Designing a minibinder against an Rrf2 family transcriptional regulator

This site poses a problem of mixed chemistry. Leucine, valine and isoleucine side chains lie among arginines, lysines and polar amides, next to loops whose backbone is open to hydrogen bonding. A binder has to cover nonpolar surface without stranding the polar groups around it. The target is an Rrf2 family transcriptional regulator from Planctomycetia, and the binder is a helical protein of 68 residues.

Target sequence: MWPSLHGGLTMHISAKTEYACVAILELASRFSDNAPVRIKDIAERHGIPNRFLVQILLQLKGAGLVISIRGASGGYRLAHSPKDISLGQVMAIVDGHANEVFQNSENSTPLSSVLLATWNQMLSQQTSQLHKISIADLLERSHGQSEAMYYI

Starting binder: GDEEIEEVLERLVAAYRERKDELEDGDGDPFEDVIADVGDELQDPLWKLSQEEFNLVMELFEERIEED

Computed backbone of the complex, before any changes:
């Protein structure tokens, strides 16, 4: 049975996954400050619904990417340098489903098998590329955008 | 299901009530502090809930702790 092909071979990114990546970037931007960031501050700054953010942070904490700190100065921090966290890693933890792979259950012919292998190779390359992008890389790109705007 | 939702909810409420005195030592948000601590204790039940089930659990939890 073929997987759903909404939009063909495009990558589907859920709102929850987008929120998780934004939350990680916010924590990464504060990593050198060594100051924890509260759930409410992340949610308010980026327009993330609080209950999504709570579940996201619990998932990231369970995976060892963030730590929580109690008390008046508490909140969340990255457990590792942004250089050691990849975009693909964050997406895999929160999504629970990697990109679907195409299966050859009912159309088992040599031609269809080659086509499915080709499609799955492209999906695998996409996933591999996401795992090569560090959170630090994304932060550097955002700083470059800000500097470019100031050259006008 | 419903049984998992009630189990997670009861654990959250119990953890909040048990830690309430410790959380009153500062200006911290008791809700955030309990969530941070309970995350290590309830990981498997929390990971098994759908987003909709988790949202319901959190809504019911907030109602229960507001009745103080």
């Amino acid at each position: 049975m073929w997987p759903s092909l909404h939009g063909g071979l495009t990558m589907h990114i859920s709102a929850k996954t987008e929120y998780a990546c934004v939350a990680i970037l916010e924590l990464a931007s504060r990593f050198s400050d060594n100051a924890p960031v509260r759930i409410k501050d992340i949610a308010e700054r980026h327009g993330i619904p609080n209950r999504f953010l709570v579940q996201i942070l619990l998932q990231l904490k369970g995976a060892g990417l963030v730590i929580s700190i109690r008390g008046a100065s508490g909140g969340y921090r990255l457990a590792h340098s942004p250089k050691d966290i990849s975009l693909g890693q964050v997406m895999a933890i929160v999504d629970g489903h990697a990109n679907e792979v195409f299966q050859n259950s009912e159309n088992s012919t040599p031609l269809s098998s080659v086509l499915l292998a080709t499609w799955n190779q492209m999906l695998s390359q996409q996933t591999s590329q996401l795992h090569k992008i560090s959170i630090a890389d994304l932060l550097e790109r955002s700083h470059g955008q800000s500097e470019a705007m100031y050259y006008i | 299901g419903d049984e998992e939702i009630e189990e997670v909810l009861e654990r959250l409420v119990a953890a909040y009530r048990e830690r309430k005195d410790e959380l009153e030592d500062g200006d911290g948000d008791p809700f955030e502090d309990v969530i941070a601590d309970v995350g290590d204790e309830l990981q498997d039940p929390l990971w098994k809930l759908s987003q909709e089930e988790f949202n319901l659990v959190m809504e019911l939890f907030e109602e229960r702790i507001e009745e103080d």

The structures and binding outcomes here are all computer predictions, not measurements.

At the start, binder helix 2 sets E32 against target R38, I39 and K40, D33 and D37 against target R70, and D40 against target K61. Binder I35, W47 and F54 gather around target V54 and L58, while helix 3 runs past target R51. Each step makes one swap in the baseline, the best design so far, and is compared with it.

Step 1. Swapping D to Q at position 40, in helix 2, is computed to be unfavorable. The aspartate forms a salt bridge with target K61, and with glutamine the binder has no reliably predicted placement. Losing the charge may remove an anchor that this early interface depends on. The baseline keeps D40.

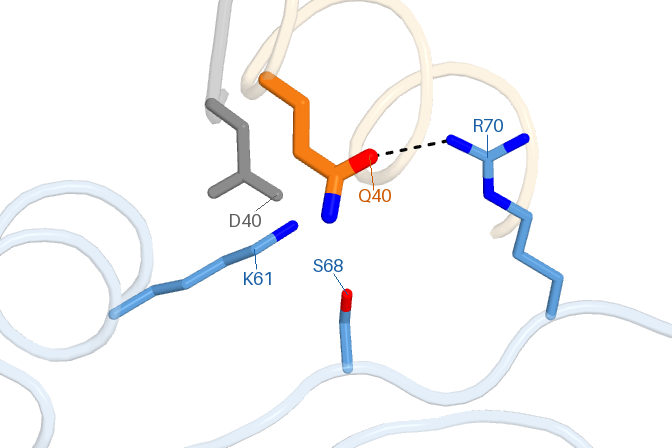
D to Q at binder position 40, with the old side chain in gray, the new one in orange, and target K61, S68 and R70 in blue. Only one of the repeated predictions is pictured each time, with dashes for its possible hydrogen bonds; a bond that most other predictions lack is treated as absent in the text.

Step 2. With E to V at position 62, in helix 3, predicted affinity is lower. Glutamate pairs with target R51, which a short nonpolar side chain cannot do, and valine also suits helices less well. Either could matter, but the variant's pose is too uncertain to tell. E62 stays.

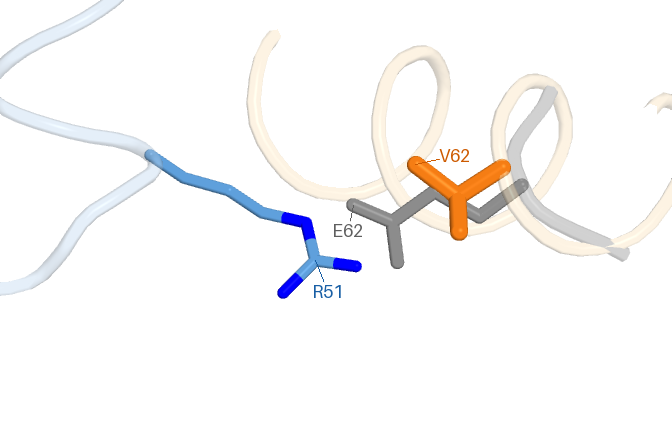
E to V at binder position 62 near target R51, with the variant laid onto the earlier design's pose.

Step 3. The swap of W to E at position 47, in helix 2, brings a predicted gain. Tryptophan lies against target L58 and Q59, whereas glutamate rests on target Q55. Other contacts rearrange: binder Q43 meets target L58, binder F54 reaches target N50, and the backbone of binder L49 hydrogen bonds to target R51. Binder D40 loses its salt bridge, and binder Q51 leaves target F52 and Q55. Removing the bulky ring plausibly allows a better overall fit. E47 enters the baseline.

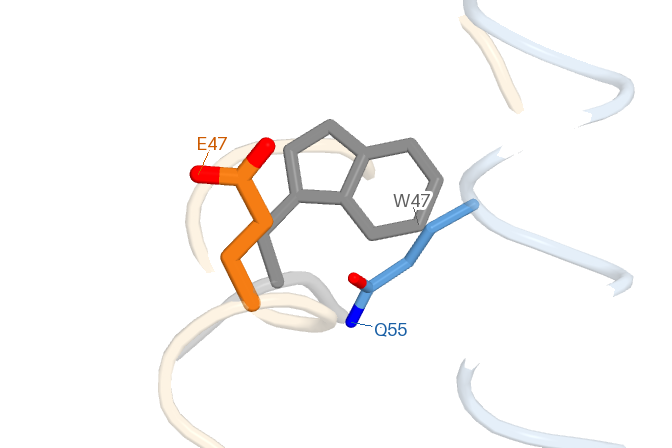
W to E at binder position 47 beside target Q55, with the old binder laid onto the new pose.

Step 4. Changing Q to E at position 51, in helix 3, is predicted to improve binding. Glutamine only grazes target P49 and R51, while glutamate settles against P49. The two are nearly the same size, so the closer fit may be helped by attraction to this basic surface, although no salt bridge appears. E51 is carried forward.

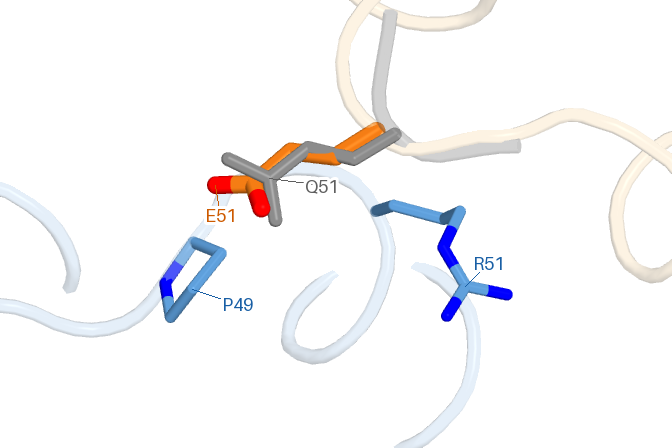
Q to E at binder position 51, with target P49 and R51.

Step 5. S to T at position 50, in the loop before helix 3, leaves predicted affinity about the same. Both residues just brush target R51. Binder E51 gains hydrogen bonds to the backbone of target N50 and R51, while binder D33 loses its bond to target G71 and binder D37 its packing against target R70. These changes may cancel. The baseline retains S50.

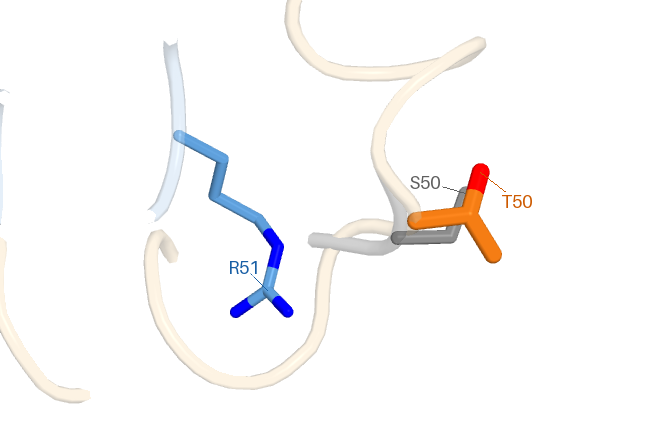
S to T at binder position 50, next to target R51.

Step 6. D to K at position 33, in helix 2, gives a large predicted loss. Aspartate lies against target R70 and hydrogen bonds to the backbone of target G71. Lysine hardly reaches G71, and binder E32 also stops packing against target R38. A positive charge beside an arginine is a likely source of repulsion. D33 remains.

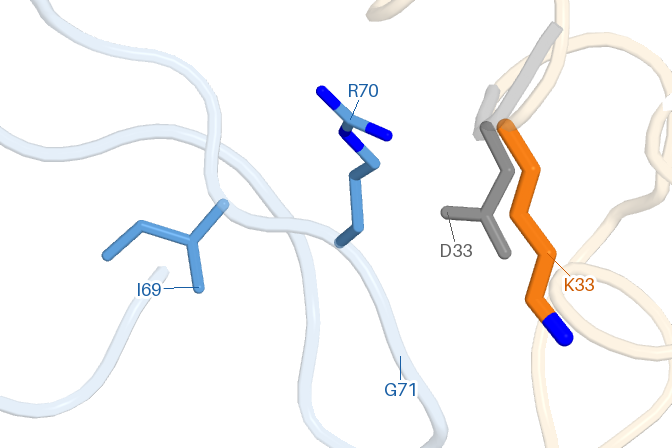
D to K at binder position 33, with target I69, R70 and G71.

Step 7. A variant with D to M at position 33 ranks far lower. No dependable pose emerges, so its contacts cannot be read. Since methionine is neutral, repulsion cannot explain both swaps here. The simpler inference is that the target's R70 and G71 loop favors a short, acidic partner. D33 is again kept.

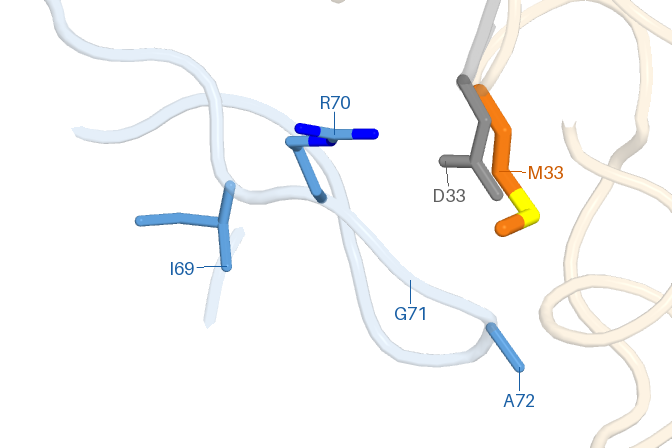
D to M at binder position 33, with target I69, R70, G71 and A72.

Step 8. Predicted affinity is higher with D to G at position 27, in the loop after helix 1. Neither residue makes much contact with the target, but the neighbors gain some: binder L23 meets target R70, and binder G26 forms a backbone-to-backbone hydrogen bond with target A72. Farther off, binder E51 bonds to the backbone of target N50. Glycine permits unusual backbone angles, which probably lets the loop approach more closely. G27 joins the baseline.

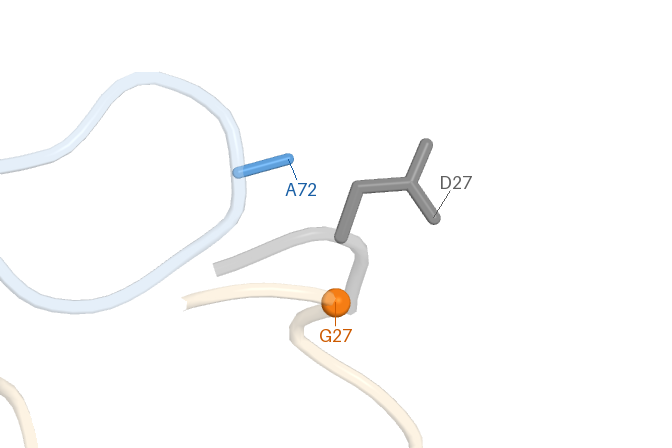
D to G at binder position 27, near target A72.

Step 9. E to F at position 51 is predicted to impair binding severely. Glutamate touches target P49 and hydrogen bonds to the backbone of target N50 and R51. Phenylalanine cannot make those bonds and lies against target F52 instead, in a shifted pose. New contacts form at target V54 and L58, but binder L23, G26 and E32 lose contacts with target R70, A72 and R38, respectively. The added nonpolar packing apparently does not repay these losses. E51 stays.

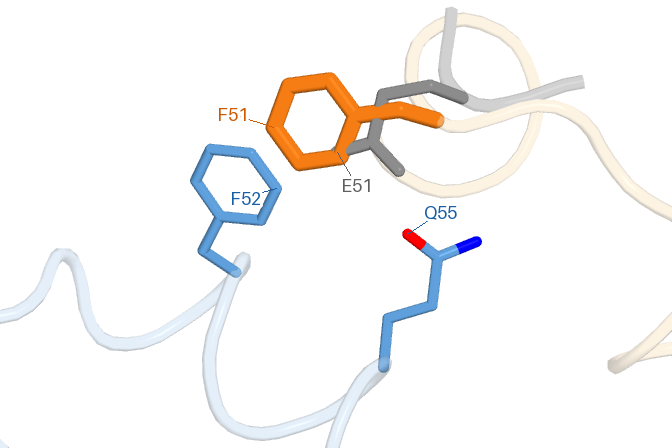
E to F at binder position 51, with target F52 and Q55 and the old binder laid onto the new pose.

Step 10. The design with M to F at position 58, in helix 3, ranks lower. Methionine rests against target N50, whereas phenylalanine finds no lasting contact, and binder N55 loses its hydrogen bond to that same asparagine. A flexible chain seems to fit here better than a rigid ring. M58 is retained.

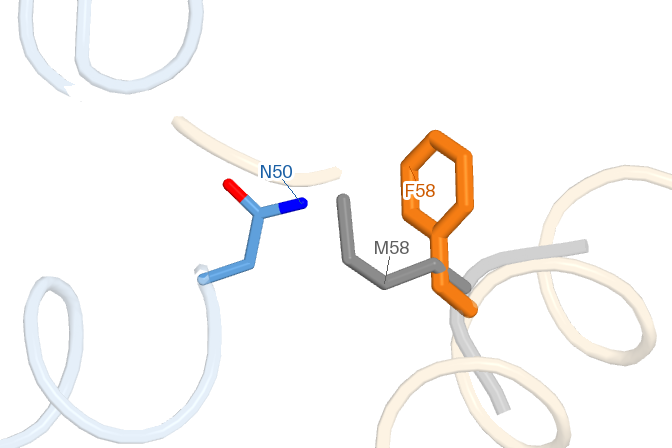
M to F at binder position 58, beside target N50.

Step 11. E to N at position 51 is computed to be roughly neutral. Asparagine keeps the contact with target P49 and hydrogen bonds to target R51, replacing glutamate's two bonds to the target backbone. A negative charge therefore seems dispensable if a polar group fits and bonds here. As in step 5, binder D33 loses its bond to target G71 and binder D37 its packing on target R70, so that bond alone is unlikely to explain the value of D33. The baseline keeps E51.

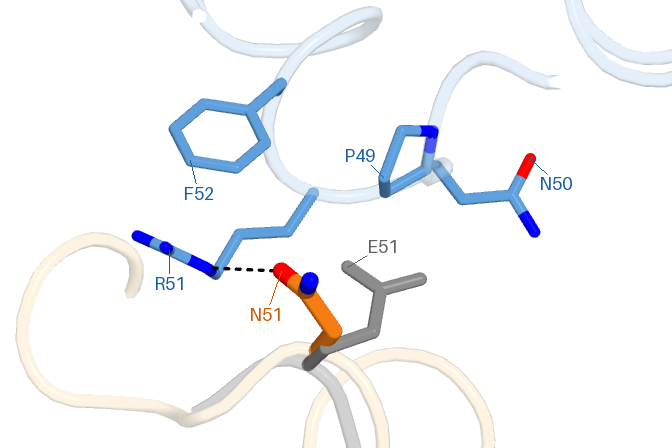
E to N at binder position 51, with target P49, N50, R51 and F52.

Step 12. Swapping G to E at position 26, at the end of helix 1, is computed to be favorable. The backbone hydrogen bond with target A72 survives, and the new side chain adds a salt bridge to target R70. The benefit likely comes from gaining a charge pair without giving up an existing contact. E26 becomes part of the baseline.

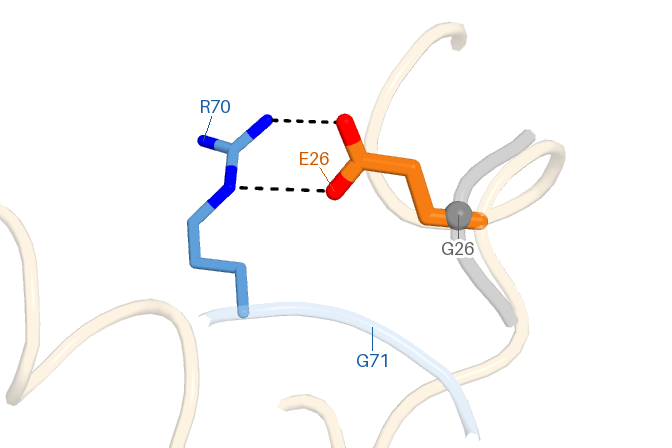
G to E at binder position 26, with target R70 and G71.

Step 13. With L to Y at position 49, in the loop before helix 3, predicted affinity is much lower. The leucine's backbone hydrogen bonds to target R51, but tyrosine holds no stable contact and the binder moves. It picks up contacts with target I39, V54 and K61, while binder L23 and E26 let go of target R70 and A72. Leucine may help to shape its loop in a way that the larger ring cannot. L49 remains.

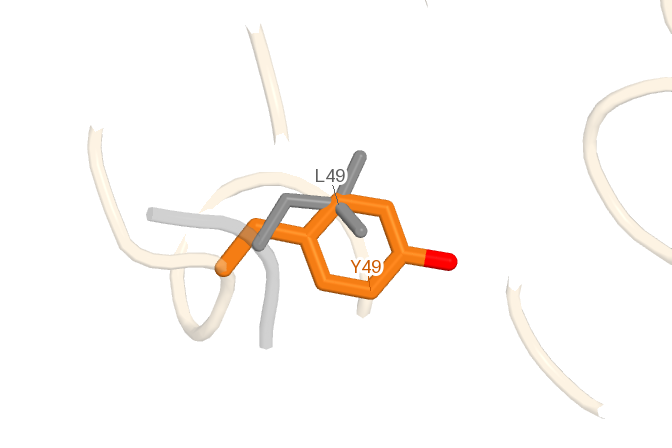
L to Y at binder position 49, with the old binder laid onto the new pose and no target residue close enough to draw.

Step 14. E to Y at position 32, in helix 2, is computed to be strongly unfavorable. Glutamate lies against target R38 and I39, forms a salt bridge with R38, and hydrogen bonds to the backbone of target I39 and K40. Tyrosine touches target I39, K40 and V54 but makes none of those polar links, which probably accounts for the drop. Elsewhere, binder M58 leaves target N50, and new contacts at target R70 and Q55 do not compensate. E32 stays.

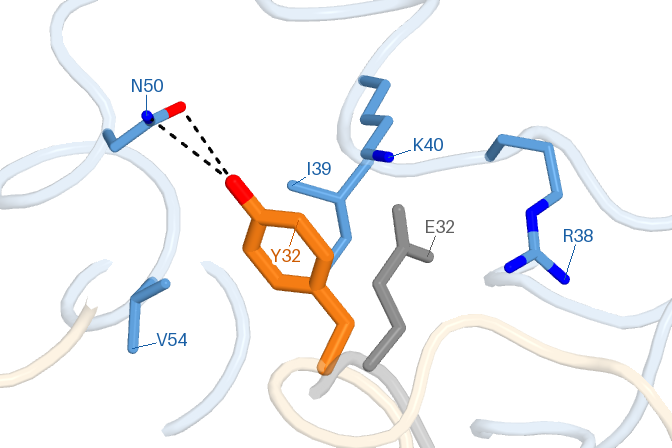
E to Y at binder position 32, among target R38, I39, K40, N50 and V54.

Step 15. Changing G to S at position 28, in the loop after helix 1, produces a large predicted loss. Glycine only skims target R38, G71 and A72. Serine presses against G71, and binder E26 loses both its salt bridge to target R70 and its backbone bond to target A72. Binder R19 is no longer close to the like charge of target R70, but that relief is evidently too little. Even a small side chain seems to displace this loop. G28 is kept.

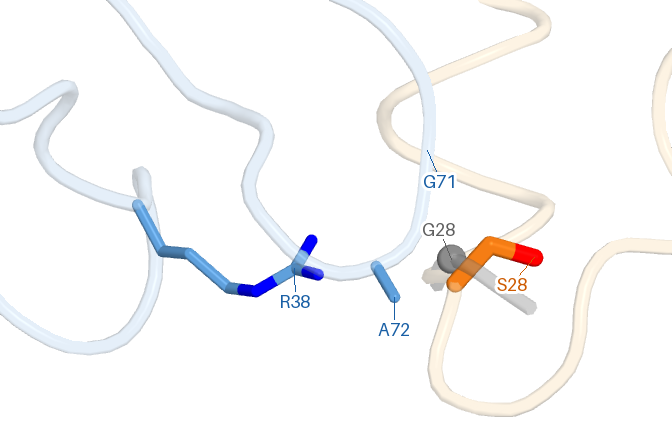
G to S at binder position 28, with target R38, G71 and A72.

Step 16. The variant with Q to F at position 43, in helix 2, ranks about level with the baseline. Glutamine contacts target L58, and phenylalanine spreads across target Q55, L58 and Q59. The contacts do not explain why the broader packing earns nothing. Q43 is retained.

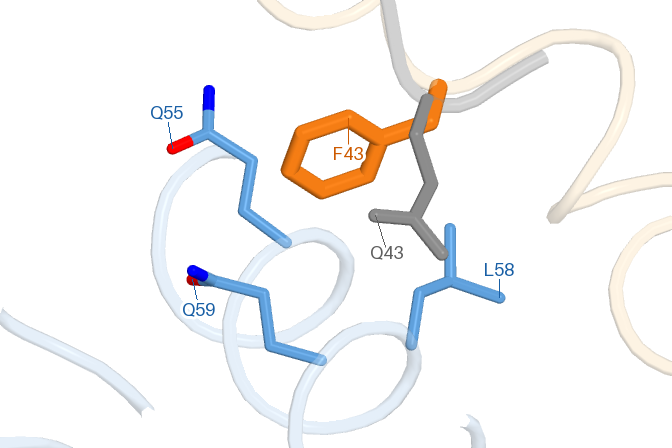
Q to F at binder position 43, with target Q55, L58 and Q59.

Step 17. E to W at position 32 is predicted to impair binding greatly. Tryptophan lies against target I39, N50 and V54, without the salt bridge to target R38 or the bonds to the target backbone. Binder D33 also loses its bond to target G71. As with tyrosine, aromatic surface appears to be a poor substitute for a well-placed carboxylate. E32 remains.

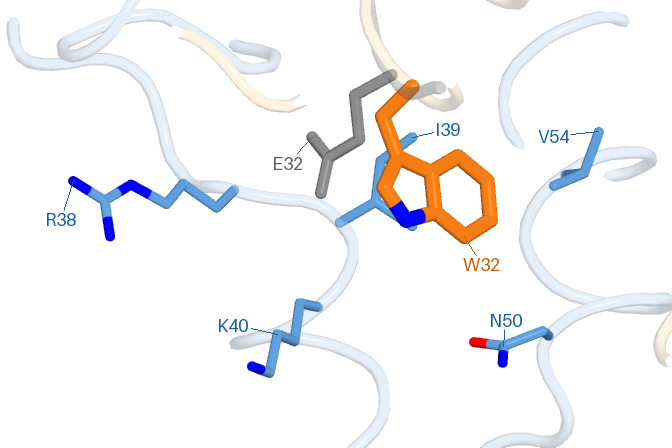
E to W at binder position 32, among target R38, I39, K40, N50 and V54.

Step 18. D to E at position 40 makes little difference to predicted affinity. In this baseline, aspartate only grazes target L58. The longer glutamate reaches target K61 and hydrogen bonds to the backbone of target G62, to no clear advantage. The position may matter less since the rearrangement in step 3, though this swap also preserves the charge that step 1 removes. D40 stays.

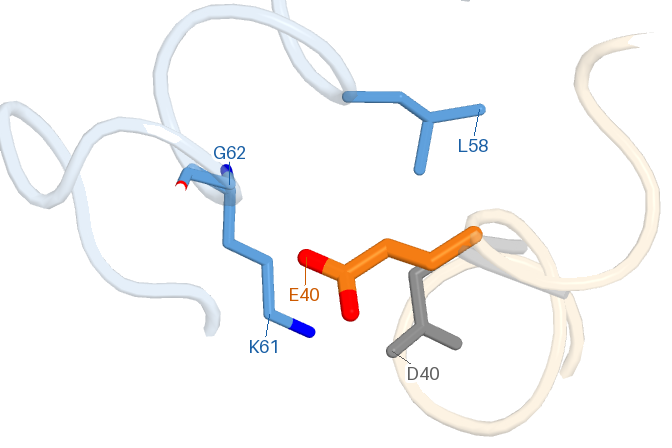
D to E at binder position 40, with target L58, K61 and G62.

The best design overall is the baseline reached in step 12. It carries W to E at position 47, Q to E at position 51, D to G at position 27 and G to E at position 26. It ranks far higher than the start, and its interface is predicted with confidence.

Final binder: GDEEIEEVLERLVAAYRERKDELEDEGGDPFEDVIADVGDELQDPLEKLSEEEFNLVMELFEERIEED

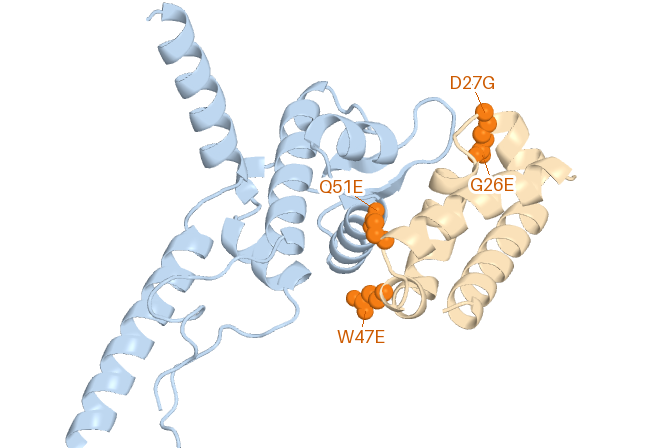
The whole final complex, with the target in pale blue, the binder in pale orange, and the side chains that differ from the start as orange spheres.

The predictions favor a binder that meets this target's arginines and exposed backbone with precisely placed acidic groups. Binder E32 engages target R38 and the backbone of I39 and K40. Binder E22, E26 and D37 form salt bridges with target R70, while binder L23 and the short, acidic D33 lie against it. At binder position 51, the preference is for a polar side chain that fits against target P49 and hydrogen bonds nearby, with glutamate and asparagine about equal.

The predictions also favor residues that appear to hold these groups in place: glycine at binder positions 27 and 28, beside target G71 and A72, and leucine at position 49. Binder I35 and F54 cover target V54, though neither is varied here, and flexible M58 suits target N50. Position 47 does better with glutamate than tryptophan, position 43 accepts glutamine or phenylalanine, and position 40 accepts either acid.

The swaps to avoid, by these predictions, are a positive or nonpolar residue at binder position 33, a side chain at 28, and aromatic rings at 32, 49, 51 or 58. Removing the acid at 40 or 62 is also disfavored, at least in the starting design. On this target, added nonpolar contact is not expected to repay the loss of a well-placed set of salt bridges and hydrogen bonds.